The antibody fragment studied here covers a patch of a SnoaL-like polyketide cyclase from Hyphomicrobiales, where a glycine-rich loop runs from a helix into a strand. The patch also takes in part of another helix and neighbouring strands bearing polar and charged side chains.

Target sequence: MTTIDTGKAYIKAVQTGDQATLGELLSPQVIWHQPGNNQFSGTKNGIAEFGAMMGAMMAKSGGSFAITHAHRYLANGDLVAIEIEFAGQREGAKVDQSGIDLLRVQDGKIVEVWLFSSDPEEEDQFWGK

Starting antibody sequences: VH: QVQLQESGPGLVKPSETLSLTCTVSGFLVGNFHWHWVRQAPGKGLEWLGVIDADGGTKYNTPFTSRLTISVDTSKNQFSLKLSSVTAADTAVYYCARLVSGGLDHWGQGTLVTVSS VL: EIVLTQSPDFQSVTPKEKVTITCRASQSVKKHLHWYQQKPDQSPKLLIKHIEILQSGIPSRFSGSGSGTDFTLTINSLEAEDAATYYCQQNLDDPWTFGQGTKLEIK

The predicted pose of the binder on its target:
Amino acid sequence: MTTIDTGKAYIKAVQTGDQATLGELLSPQVIWHQPGNNQFSGTKNGIAEFGAMMGAMMAKSGGSFAITHAHRYLANGDLVAIEIEFAGQREGAKVDQSGIDLLRVQDGKIVEVWLFSSDPEEEDQFWGK
Amino acid sequence: QVQLQESGPGLVKPSETLSLTCTVSGFLVGNFHWHWVRQAPGKGLEWLGVIDADGGTKYNTPFTSRLTISVDTSKNQFSLKLSSVTAADTAVYYCARLVSGGLDHWGQGTLVTVSS
Amino acid sequence: EIVLTQSPDFQSVTPKEKVTITCRASQSVKKHLHWYQQKPDQSPKLLIKHIEILQSGIPSRFSGSGSGTDFTLTINSLEAEDAATYYCQQNLDDPWTFGQGTKLEIK
């Protein structure tokens, strides 16, 4: 499975809410970097911290947060950069913008992730403090 | 497994209040946005409103004066009240969960008939 | 309020044929257009989110396309089990609205 294939599987799992597949794609030792300056910003170490963040994001967004489109998958060695659009809406806040998901893939597992947002302040307001 | 189940009286008299409850199992009600949608016999789907995880509500324009959606976290339920009903409010009422921008789980629906 | 108009209202179709259903919005809904299937006496079922994203467990013969105001649901090789009413739905703006529905019947 190529690095691009892993990136595509990751996006599909996120878009369809397939938590089992997402868990299989992620290393148990995954390092996850959230952008911005909000309550979820910063580094999550390992699948347990990532899972806790995902649960809290689900509660905050009420399930409204989604990757609405993936444009291109750009590979460099064991990295894939994915151009995405994402959106969410909740009481008092809305996000609808573009970003990049950068994945490092080793041995068919995602071992590190960096998320980039085109308007970090809009996203910070959506996630809150 | 996630399950949504609507419950309430199947017959309501005109001018009275229609009251329905959606019982949620498999997830905590406070973690999602919850919607009500109805369908008059032989007709299409009509969105009624939503309650957010924080308790905020939004209602479809014709219902803003008559509709109340509420949540009871202790019973893991959310509810709909529609006051001053007429025959036009006869419909199957569905509760539904929002996930990643779509209504991915629906209750089986309950028919409410408004008749004397 | 954004009005969604589907075409056709009804269609009698033959298995294995390609079927297209259109949805036109009264103003742009960007990517916030979704498709539901409802079989007789059943709850609606989410097929496709955000124009083209096929949901888990939905057969690959279903696809969605379009942009802005004009959207299409395609069933590439119709199966008898696809006899249902299909709804488009937008959630860019409140209130959320559905199209009037397209009923497919099998000949």

Residues are numbered sequentially along each chain, not by an antibody convention. All structures are computer models, and every effect on binding is predicted from them rather than measured. Each mutant is made from and compared with the current lead, which at first is the starting design.

Problem: What happens when heavy-chain D52R is paired with light-chain H32M?

Solution: The pair is predicted to be tolerated, with no real gain, and is not kept. In CDR-H2, Arg52 replaces a like-charge encounter with target Glu91 by a salt bridge. In CDR-L1, Met32 gives up histidine's hydrogen bond to target Asp96, although light-chain Lys30 gains a salt bridge there. Heavy-chain contacts with target Ala59 and Arg90 also disappear, so gains and losses may cancel.

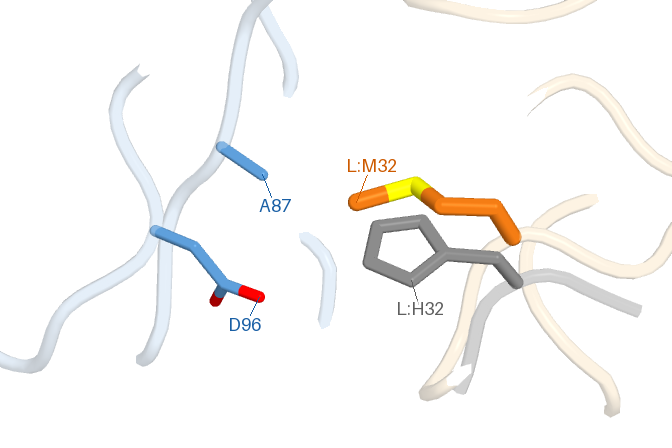
Light-chain H32M is shown with the old side chain in gray, the new one in orange, and target Ala87 and Asp96 in blue. Here and below, any dashes link polar atoms that lie close in one sampled model; the discussion ignores those that don't recur across predictions.

Problem: How does heavy-chain S100L, in CDR-H3, affect the complex?

Solution: It is predicted to stabilize the complex greatly, and this mutant becomes the current lead. Leu100 keeps serine's backbone hydrogen bond to target Gly63 but loses its contact with target Ala66, while light-chain Lys30 gains a salt bridge to target Asp96. These contacts hardly explain so large a gain; the site may simply suit a nonpolar side chain.

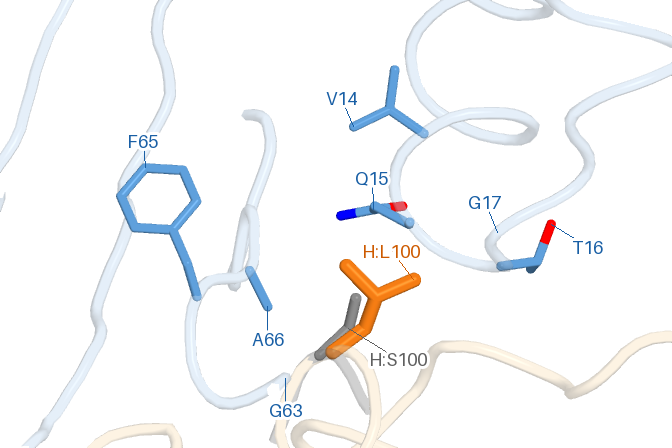
Heavy-chain S100L appears with target Val14 to Gly17, Gly63, Phe65 and Ala66.

Problem: What does heavy-chain L98F do in the same loop?

Solution: It comes out far behind in the prediction, so Leu98 stays. Leucine rests against target Gly63 and Ser64, whereas phenylalanine holds only Ser64. Heavy-chain Gly101 loses its backbone hydrogen bond to Gly63, and heavy-chain His33 parts from target Arg90. The rigid ring may be too bulky this close to the target loop.

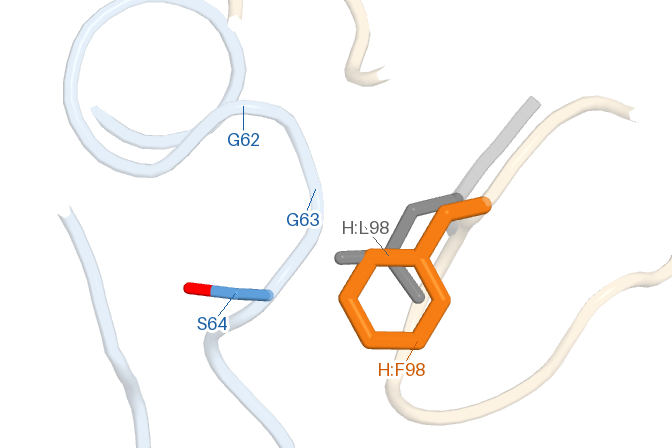
Heavy-chain L98F is drawn beside target Gly62, Gly63 and Ser64.

Problem: How does the neighbouring swap, heavy-chain V99L, fare?

Solution: It comes out level in the prediction and is not carried forward. Valine only grazes target Met58 and Gly63. The longer leucine settles against Met58, and heavy-chain Leu100 reaches target Thr16, but the added contact brings no evident benefit.

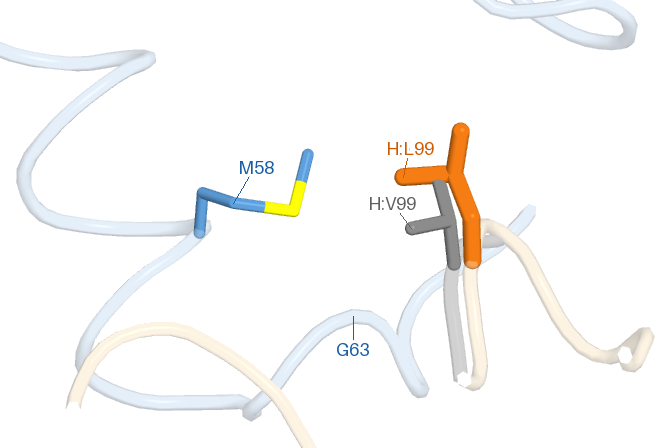
Heavy-chain V99L is shown with target Met58 and Gly63.

Problem: What follows from light-chain K30S, in CDR-L1?

Solution: This mutant is expected to be a weaker binder, and Lys30 is retained. Lysine forms a salt bridge with target Asp96, which the short, neutral serine scarcely reaches. The lost charge pairing is the likely cost.

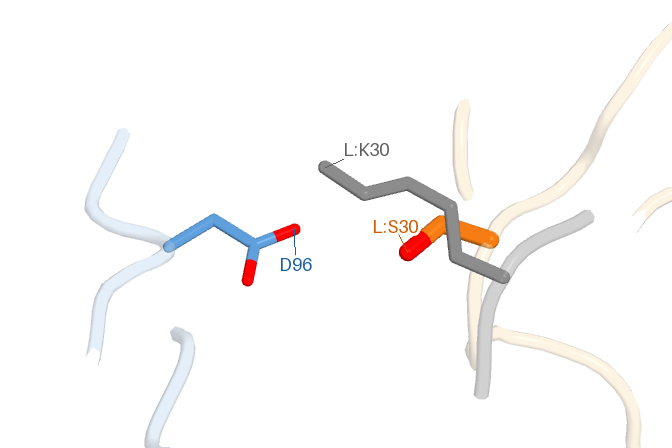
Light-chain K30S appears beside target Asp96.

Problem: What is the effect of light-chain K31R, one position along?

Solution: The swap is predicted to be advantageous and joins the current lead. Lysine merely lies against target His69. Arginine keeps that contact and adds hydrogen bonds to His69 and the backbone of target Thr68, plausibly because its broad guanidinium group can donate in several directions. The backbone of light-chain Leu92 also gains a hydrogen bond to target Lys94.

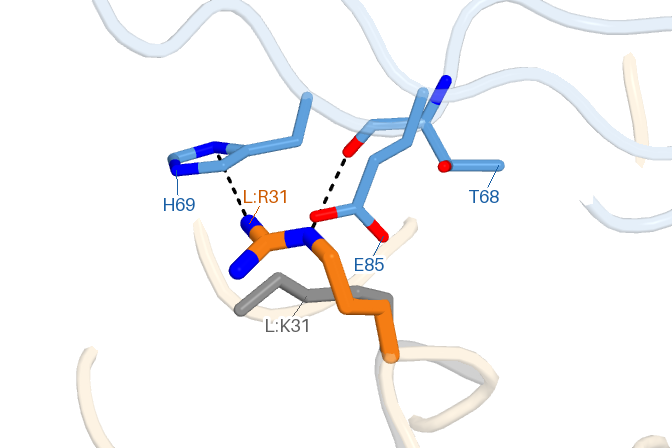
Light-chain K31R is drawn with target Thr68, His69 and Glu85.

Problem: How does the design respond to heavy-chain K58N, in CDR-H2?

Solution: The swap is predicted to be tolerated without benefit, and the current lead stands. Neither lysine nor asparagine makes lasting contact with the target, which probably explains the indifference. Elsewhere, heavy-chain Leu100 meets target Thr16.

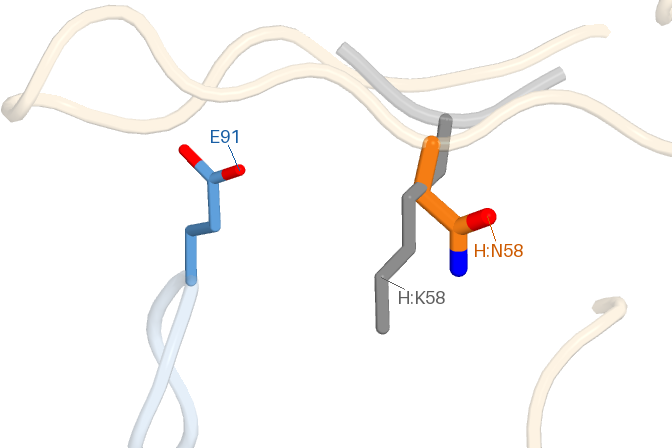
Heavy-chain K58N is shown with target Glu91.

Problem: What do heavy-chain N31Q and light-chain H32R do together?

Solution: They are predicted to destabilize the complex, and both are dropped. In CDR-H1, Gln31 loosens the contact that asparagine makes with target Ala59. Light-chain Arg32 trades histidine's hydrogen bond to target Asp96 for a salt bridge and also bonds to target Gln89, while light-chain Leu92 loses its hydrogen bond to target Lys94. Neither swap can be blamed alone.

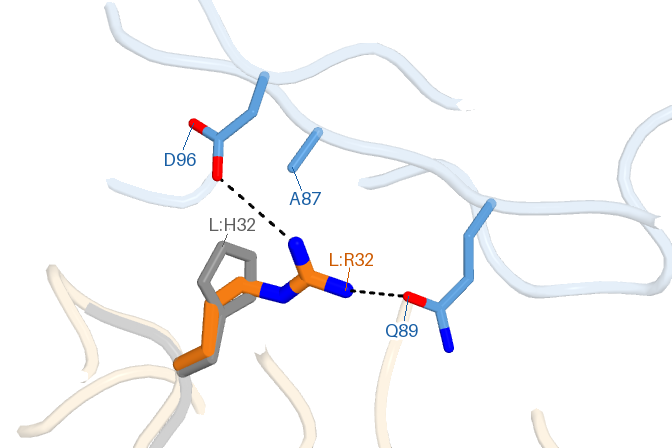
Light-chain H32R appears with target Ala87, Gln89 and Asp96.

Problem: How does a mutant with heavy-chain D52H and G101T compare?

Solution: It is expected to be a much weaker binder and is set aside. His52 removes the like charge near target Glu91 and lies against it, and heavy-chain His33 gains a hydrogen bond to the target Gln89 backbone. In CDR-H3, Thr101 touches target Ser64 but loses glycine's backbone bond to target Gly63, which heavy-chain Leu98 also releases. Crowding by threonine is plausible, though it is not tested alone.

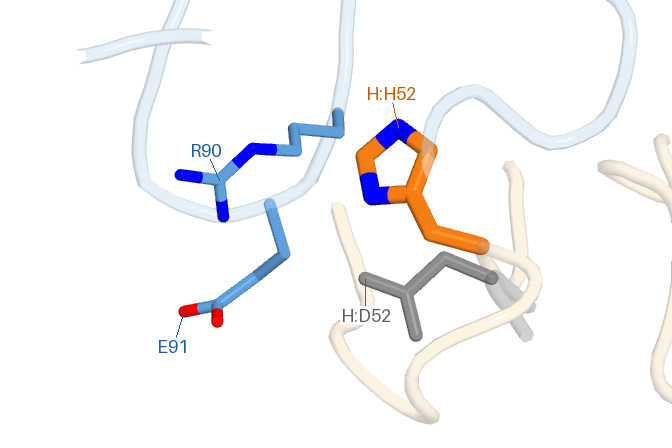
Heavy-chain D52H is drawn beside target Arg90 and Glu91.

Problem: What happens with heavy-chain L100D?

Solution: It is predicted to be severely damaging, so Leu100 remains. The backbone hydrogen bond to target Gly63 survives, and heavy-chain Asp52 even gains contact with target Glu91, so the contacts do not explain the drop. Since leucine also far outperforms serine, a reasonable inference is that polar groups here lose water without finding a partner.

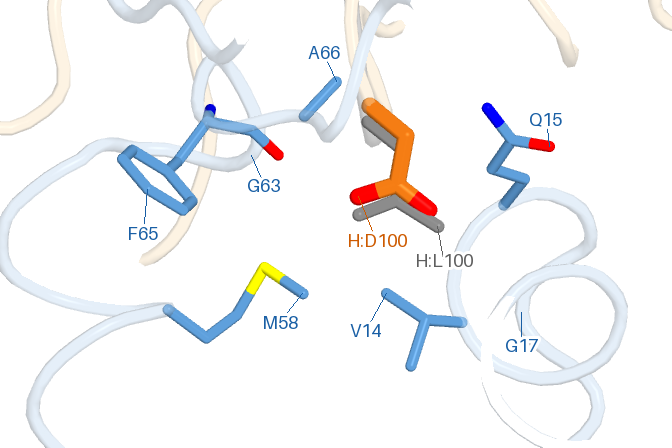
Heavy-chain L100D is shown among target residues including Val14, Met58, Gly63, Phe65 and Ala66.

Problem: What does heavy-chain D52Y do?

Solution: It comes out ahead in the prediction and is carried forward. Aspartate places a negative charge near target Glu91, whereas tyrosine lies against target Arg90 and Glu91 and hydrogen-bonds to target Gln89. A neutral ring with a polar tip seems to suit this stretch. Heavy-chain Phe32, His33 and Leu100 also gain contacts, while Leu98 and Gly101 of that chain lose theirs with target Gly63, so those Gly63 contacts appear dispensable here.

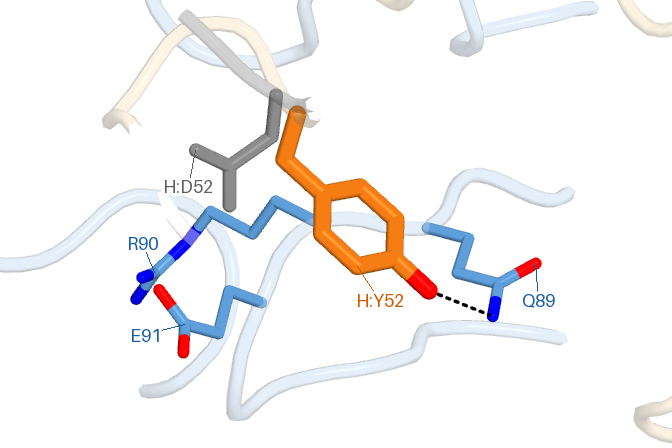
Heavy-chain D52Y appears with target Gln89, Arg90 and Glu91.

Problem: How does light-chain H50T, in CDR-L2, fare?

Solution: It is predicted to destabilize the complex sharply, and His50 stays. Both side chains rest against target Thr68, so the contacts leave the loss unexplained. The smaller, branched threonine may cover that surface less well than a flat ring.

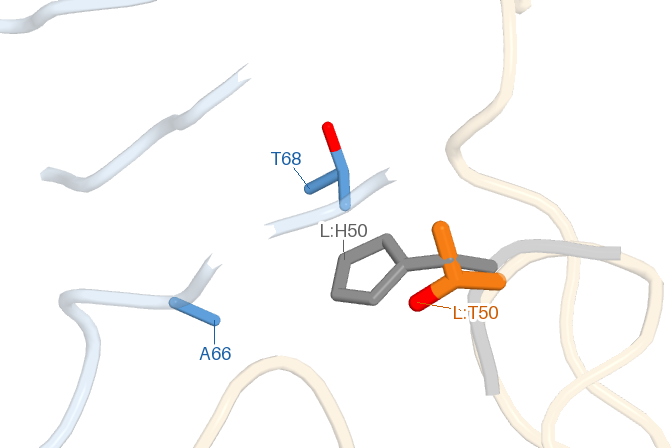
Light-chain H50T is drawn with target Ala66 and Thr68.

Problem: What is the effect of light-chain H32L?

Solution: This mutant comes out behind in the prediction and is not kept. Leucine cannot reproduce histidine's hydrogen bond to target Asp96 and only brushes that residue and target Thr68 and Ala87. Heavy-chain Tyr52 also loses its bond to target Gln89. The aspartate probably prefers a polar neighbour.

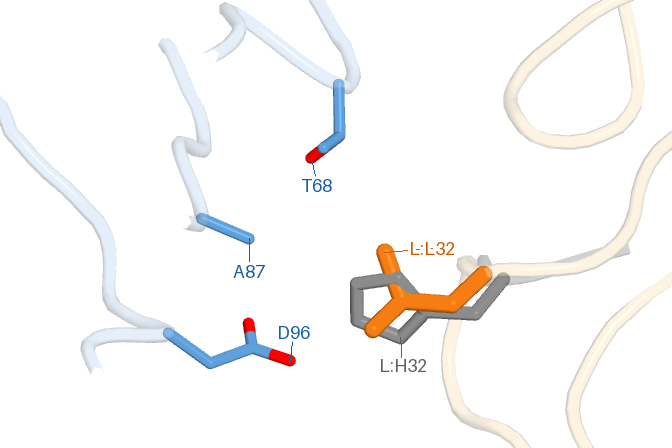
Light-chain H32L is shown beside target Thr68, Ala87 and Asp96.

Problem: What follows when heavy-chain V99Y is combined with light-chain L92R?

Solution: The mutant is expected to be a stronger binder and becomes the current lead. Where valine only skims target Gly63, Tyr99 fits against target Gly17, Met58 and Gly63. In CDR-L3, Arg92 keeps leucine's backbone hydrogen bond to target Lys94. Light-chain Arg31 gains close contact with target Thr68, and heavy-chain Leu100 leaves target Thr16. Tyrosine's reach may help, but the two swaps' contributions cannot be separated.

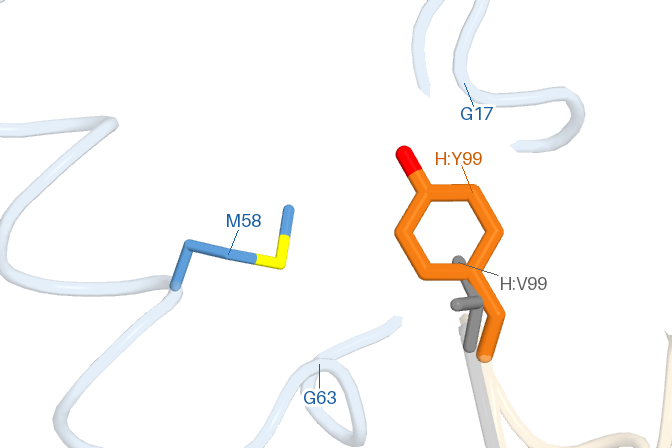
Heavy-chain V99Y appears with target Gly17, Met58 and Gly63.

Problem: How do heavy-chain Y52Q and light-chain R31P act together?

Solution: They are predicted to be damaging, and neither is adopted. Gln52 still touches target Arg90 and Glu91, exchanging tyrosine's hydrogen bond to target Gln89 for one to the Glu91 backbone. Pro31, which cannot donate hydrogen bonds, stays against target Thr68 but loses arginine's bonds and its contacts with target His69 and Glu85. Among other shifts, the salt bridge from light-chain Lys30 to target Asp96 disappears. Disturbance of CDR-L1 is plausible, although either swap could contribute.

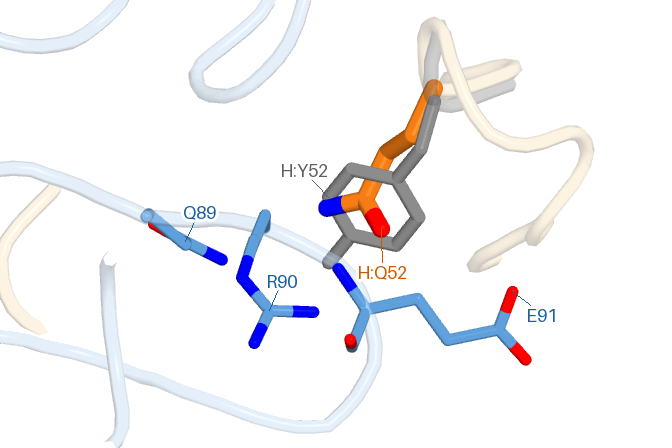
Heavy-chain Y52Q is drawn with target Gln89, Arg90 and Glu91.

The best design in the series carries heavy-chain D52Y, V99Y and S100L with light-chain K31R and L92R. It is expected to be a far stronger binder than the start, and its interface is modelled with confidence.

Final antibody sequences: VH: QVQLQESGPGLVKPSETLSLTCTVSGFLVGNFHWHWVRQAPGKGLEWLGVIYADGGTKYNTPFTSRLTISVDTSKNQFSLKLSSVTAADTAVYYCARLYLGGLDHWGQGTLVTVSS VL: EIVLTQSPDFQSVTPKEKVTITCRASQSVKRHLHWYQQKPDQSPKLLIKHIEILQSGIPSRFSGSGSGTDFTLTINSLEAEDAATYYCQQNRDDPWTFGQGTKLEIK

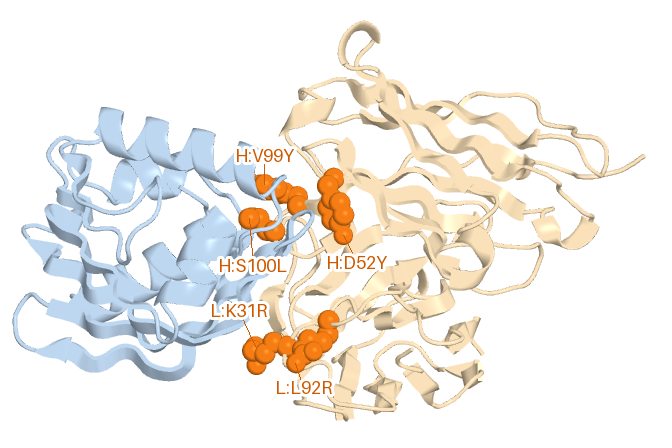
The whole final complex is shown with the target in pale blue, the antibody in pale orange, and side chains that differ from the start as orange spheres.

Against this target, the predictions favor a CDR-H3 that fits closely around target Gly63 and Ser64, with nonpolar leucines at heavy-chain positions 98 and 100. Heavy-chain Phe32 and His33 cover the adjoining surface, and heavy-chain position 52 does well with a neutral tyrosine facing target Gln89 to Glu91. Heavy-chain Tyr99 and light-chain Arg92 are supported only as a pair.

Along the target's strands, the predictions favor polar light-chain partners: Lys30 and His32 for target Asp96, Arg31 for target Thr68 and His69, and the His50 ring against Thr68. They argue against serine or aspartate at heavy-chain 100, phenylalanine at heavy-chain 98 and, less certainly, threonine in place of heavy-chain Gly101. On the light chain, they disfavor shrinking His50 to threonine or removing the side-chain groups that pair with target Asp96.